A nanobody against the AbiEi antitoxin C-terminal domain-containing protein of Cellulomonas

The site on this Cellulomonas protein posed a problem of mixed chemistry. Its strands presented valine and proline, while its loops mingled hydrophobic side chains with arginine, histidine, glutamine and exposed backbone. A binder had to cover nonpolar surface without leaving buried polar groups unpaired.

Target sequence: MADALSLLPAPCVLPRLVRRGDLPPGEWVGMQLDGVLVALTDDVAVTTERPPEPGDRAQALAPALPRHGVLGRDAAAWVHAGGRAPARACVLVPVGVRRPDARPDRASAETVFAQGDVVVVAGVPVTSPVRTGADVARWVEGAAAVERLVALASCGVDLQEVRARLAAMTGRRHVRRAFGALEDASERVASLGVARGEPQRSASSGRAPVMR

Starting nanobody: QVQLVESGGGLVQAGGSLRLSCAASGRTFSIYAMGWYRQAPGKQRELVAAIDSDGSTAYGDFVKGRFTISRGNAKNTVYLQMNSLSVEDTAVYYCAATTMNLDLEVAMLPMFIDYWGQGTQVTVSS

The structures and effects described here were model-based predictions, untested by experiment. Numbering runs sequentially along each chain, not by an antibody scheme.

The starting nanobody engaged the site through CDR3. Each candidate was made from, and compared with, the best design up to that point, called the parent.

1. Y32→H/M111→N yielded a binder predicted to grip the target more firmly than the starting design. M111 had rested against target L65 and P125. N111 kept the main-chain hydrogen bond with target H68, lay against R67 and added hydrogen bonds to the backbone of P66 and G69. In CDR1, H32 gave up the tyrosine's faint contact with target Q115. Elsewhere, binder M100 reached target V97, while binder N101 and L102 lost contacts with target Q115 and V118, respectively. Pairing the loop's backbone was a plausible source of the gain, although neither mutation was tried alone. This candidate became the parent.

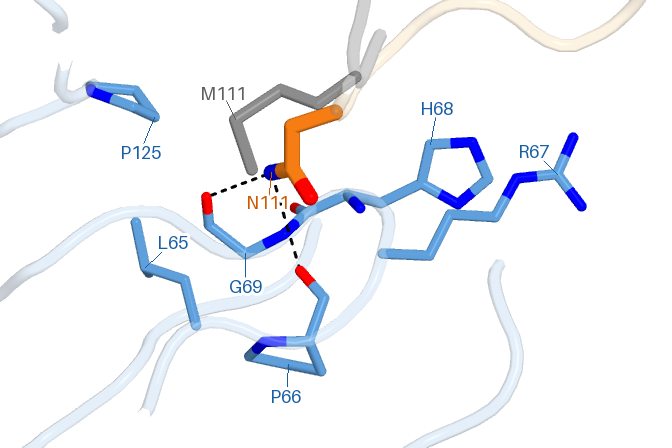
M111→N beside target L65, P66, R67, H68, G69 and P125, with the old side chain gray, the new one orange and target residues blue. The close-ups each come from a single predicted structure, whose polar contacts are dashed; the description keeps to bonds found in a majority of the models.

2. L109→K/N111→R was expected, if tested, to come out far behind the parent. L109 had covered target V120 and P125, and N111 had bonded to the target's loop backbone. The candidate could not be placed reliably, so its contacts were unknown. Lysine probably suited the nonpolar patch poorly, and arginine could hardly copy the short amide's geometry.

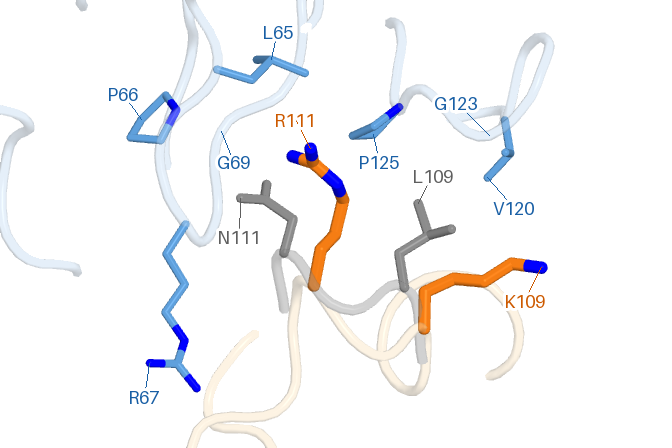
L109→K/N111→R among target L65, P66, R67, G69, V120 and P125.

3. With M100→S, the modelled complex seemed more loosely bound. Methionine had spanned target H68, P94 and V97, whereas serine only grazed H68. The binder shifted, and its N111 no longer lay against target R67. In this parent, the lost nonpolar contact apparently went uncompensated.

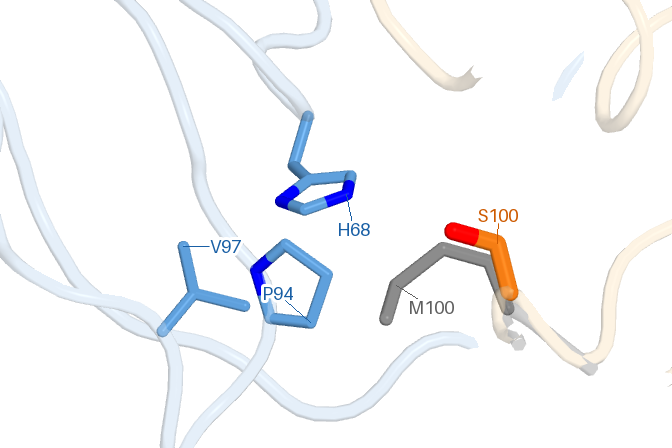
M100→S near target H68, P94 and V97.

4. Modelling L109→A/D114→R suggested far poorer binding, and no dependable binding mode emerged. L109 had covered target V120 and P125, while D114 had formed a salt bridge with target R67 and a hydrogen bond to H68. Alanine offered less nonpolar surface and arginine reversed the charge, so either could have been responsible.

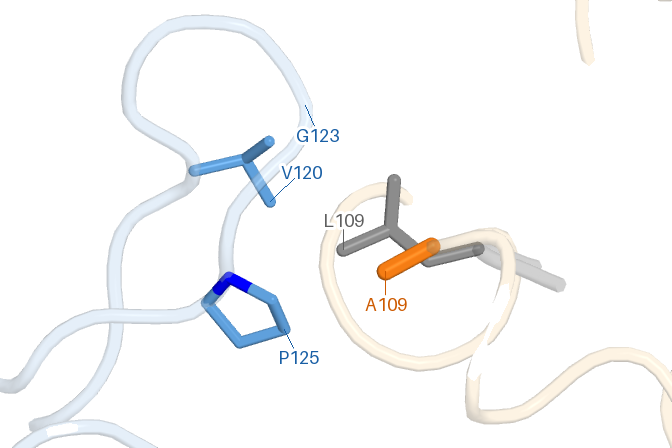
L109→A near target V120, G123 and P125.

5. The V106→S mutant was predicted to bind much less avidly than the parent. Valine had sat against target V118, and with serine the binder found no well-defined position. As the only mutation, it implied that this small hydrophobic contact mattered, perhaps because a hydroxyl gains little by leaving water for a hydrocarbon surface.

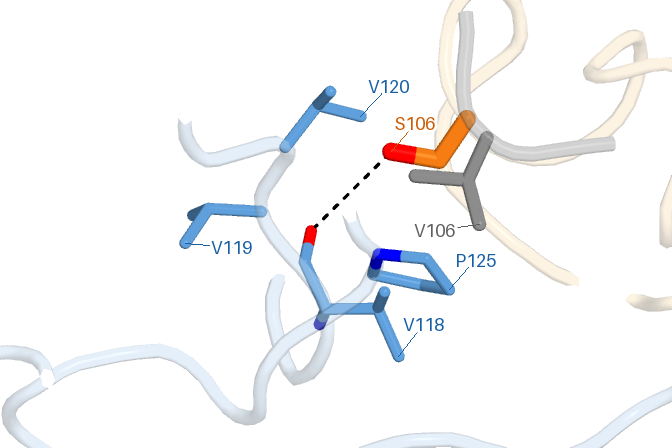
V106→S near target V118, V119, V120 and P125.

6. T99→N/E105→A/V106→L/D114→R was a large predicted loss for binding, with no trustworthy structure. In the parent, T99 had made no lasting contact, E105 had brushed target V120, V106 had met target V118, and D114 had held target R67 and H68. The charge reversal was a likely culprit, leaving the fit of leucine at 106 unresolved.

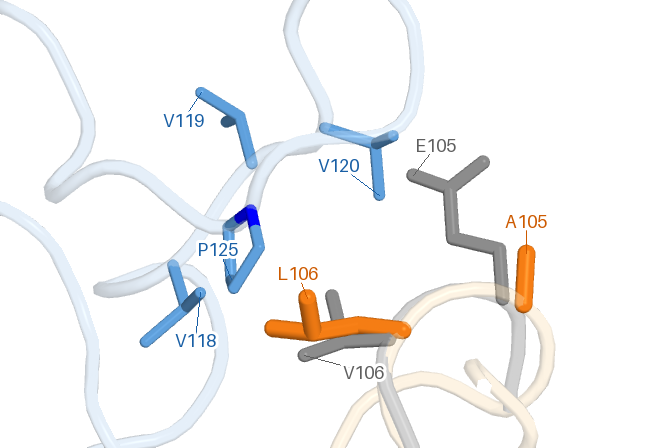
E105→A/V106→L, superimposed on the parent's pose, near target V118, V119, V120 and P125.

7. F112→T yielded a binder expected to grip far less firmly than the parent. The ring had lain across target H68, V70 and P125, bridging loop and strand. The mutant's placement was uncertain, but a small, partly polar side chain presumably could not span that distance.

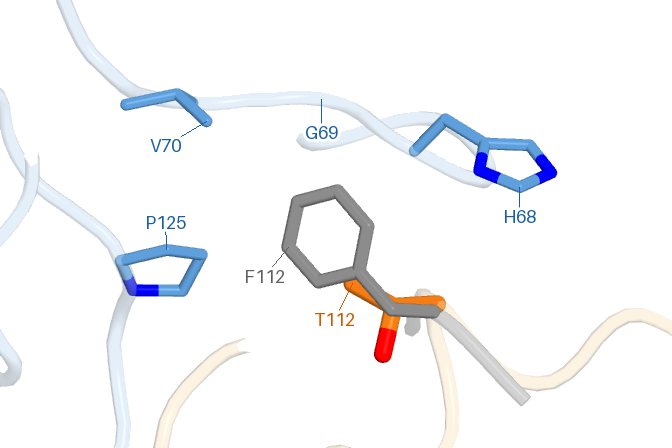
F112→T near target H68, G69, V70 and P125.

8. D103→L/L109→W/F112→V/I113→F was predicted to finish far behind the parent. D103 had skimmed target Q115, G116 and V118, and I113 had skimmed target R67, while L109 and F112 had shared target P125. The new contacts could not be assigned. Losing the ring at 112 may have contributed, and added hydrophobic bulk elsewhere did not rescue the candidate.

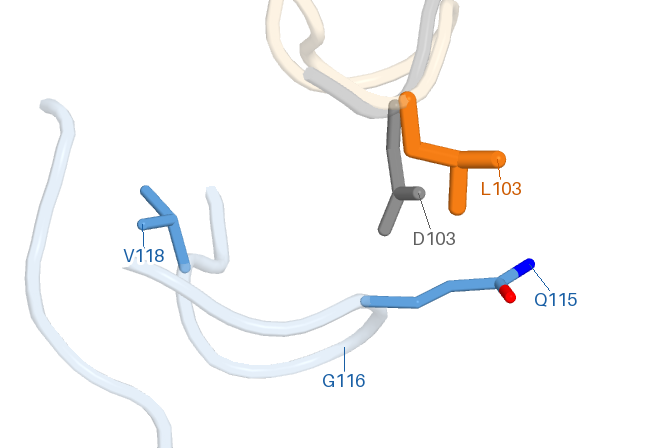
D103→L, superimposed on the parent's pose, near target Q115, G116 and V118.

9. With F29→S, the computed complex seemed about as tightly bound as before. Neither side chain at this CDR1 position made steady contact with the target. Binder M100 lost target V97, and binder N111 lost its contacts with target P66 and R67, at no evident cost. The parent was retained.

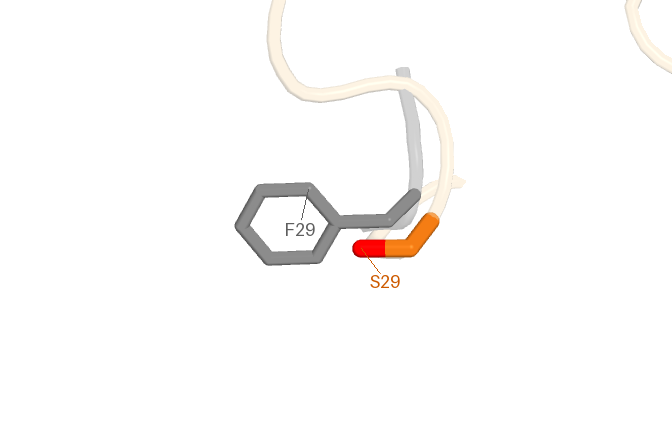
F29→S, with no target residue close enough to draw.

10. Modelling S53→R/D54→G/S56→R/A58→L suggested better binding. None of these CDR2 positions held the target before or after, and the only contact change was that binder N111 came away from target R67. The contacts did not explain the gain, but all four mutations were carried forward.

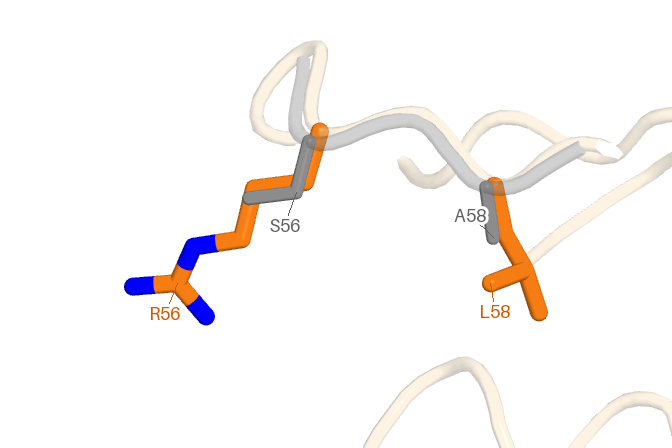
S56→R/A58→L, with no target residue within drawing range.

11. The M100→L/D103→R/L109→Y/F112→H mutant was expected to bind far less avidly, and it had no reliable orientation on the target. M100 had touched target H68 and V97, and D103 had lain lightly near target G116. L109 and F112 had together covered target H68, V70, V120 and P125. More polar rings may have suited that largely hydrophobic patch badly, although the four effects were inseparable.

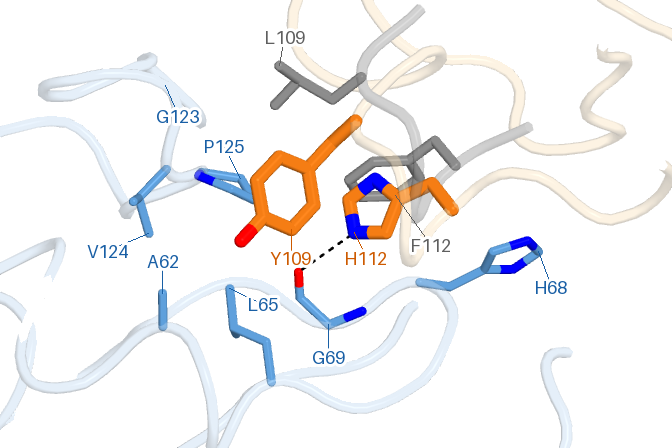
L109→Y/F112→H near target residues including L65, H68, V124 and P125.

12. M100→H/N111→R was a large computed loss for binding. H100 stayed against target H68 and hydrogen-bonded to it, but lost V97. R111 reached target L65 and P125 and kept the bonds to P66 and H68, but not to G69. Binder N101, V106 and I113 gained contacts, whereas L109 lost target V120 and D114 lost its hydrogen bond to target H68. The new contacts seemingly could not replace those surrendered.

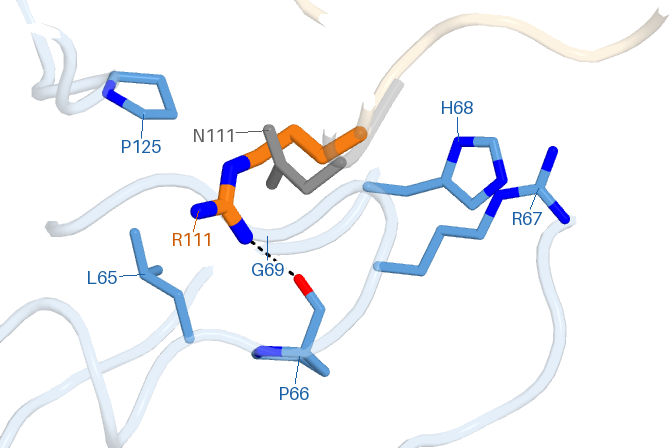
N111→R beside target L65, P66, R67, H68, G69 and P125.

13. T98→S yielded a binder predicted to hold the target more firmly, and it became the parent. Neither residue at this CDR3 position touched the target consistently, so the contacts offered no reason why removing a methyl group helped.

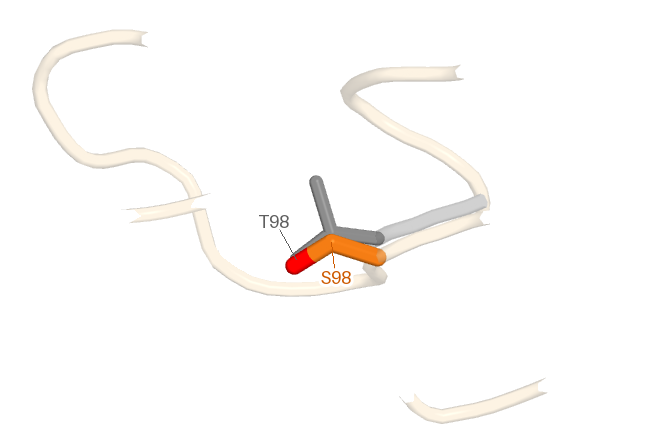
T98→S, with no target residue near enough to show.

14. M100→S/D103→E was expected to come out ahead of the parent. S100 again exchanged contacts with target H68, P94 and V97 for a light touch on H68. Glutamate, one methylene longer than aspartate, turned glancing contacts into a hydrogen bond to the backbone of target G116, and binder D114 settled against target H68. Since M100→S alone had been unfavorable, E103 may have compensated, although the parent had also changed in the meantime. Both mutations were kept.

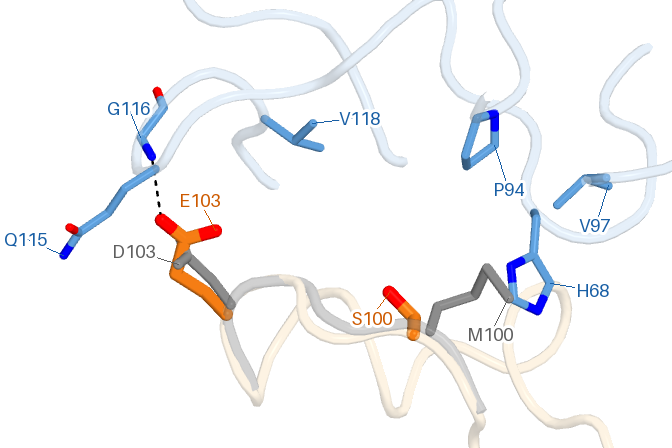
M100→S/D103→E near target H68, P94, V97, Q115, G116 and V118.

15. With D114→R, the modelled complex seemed far more loosely bound. The salt bridge to target R67 and the contacts with H68 vanished, leaving arginine only brushing R67, and binder L102 came off target F113. Setting one positive charge beside another probably explained the loss, and may have contributed in candidates 4 and 6.

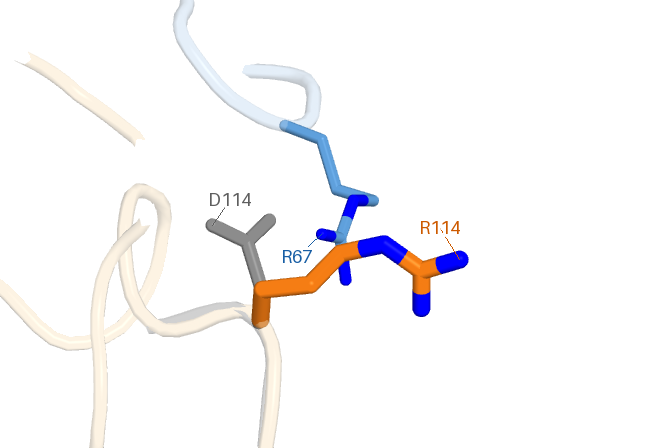
D114→R near target R67, with the parent superimposed on the new pose.

16. Modelling L109→M/D114→Y suggested much poorer binding, without a dependable structure. Methionine might still have covered target V120 and P125 as leucine had, but neutral tyrosine could not replace the salt bridge to target R67. The lost acid was the likelier cause, though it was not isolated here.

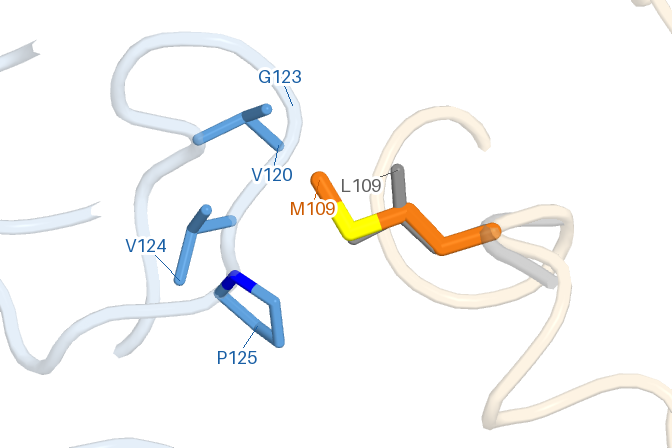
L109→M, superimposed on the parent's pose, near target V120, G123, V124 and P125.

Candidate 14 was the best overall, with a confidently modelled interface and far better predicted binding than the start. It carried Y32→H/S53→R/D54→G/S56→R/A58→L/T98→S/M100→S/D103→E/M111→N.

Final sequence: QVQLVESGGGLVQAGGSLRLSCAASGRTFSIHAMGWYRQAPGKQRELVAAIDRGGRTLYGDFVKGRFTISRGNAKNTVYLQMNSLSVEDTAVYYCAASTSNLELEVAMLPNFIDYWGQGTQVTVSS

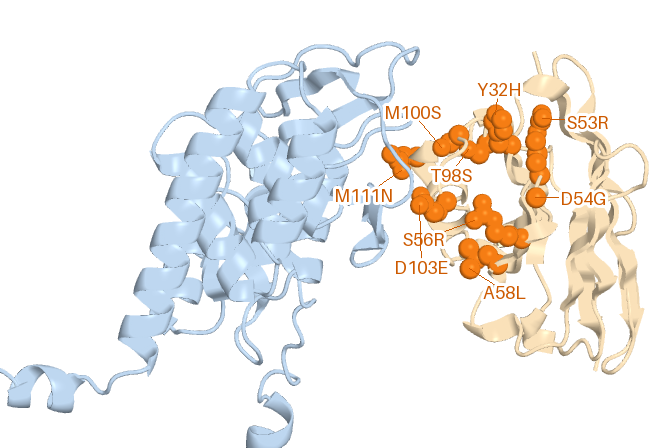
The final complex, with the target pale blue, the binder pale orange and side chains that differ from the start as orange spheres.

The predictions favored a CDR3 that combined hydrophobic cover with well-placed polar groups. Binder L102, V106 and L109 supplied aliphatic contact with target F113, V118, V120 and P125, and the ring of binder F112 bridged target H68, V70 and P125. An aspartate at 114 paired with target R67 and H68. A short amide at 111 and glutamate at 103 bonded to target backbone, although each arrived with another mutation. Position 100 accepted serine alongside E103, but not alone in an earlier parent. The clearest things to avoid were small polar residues at 106 or 112 and a positive charge at 114. Arginine at 111 and all replacements of L109 also fared badly, though they were tried only in combinations.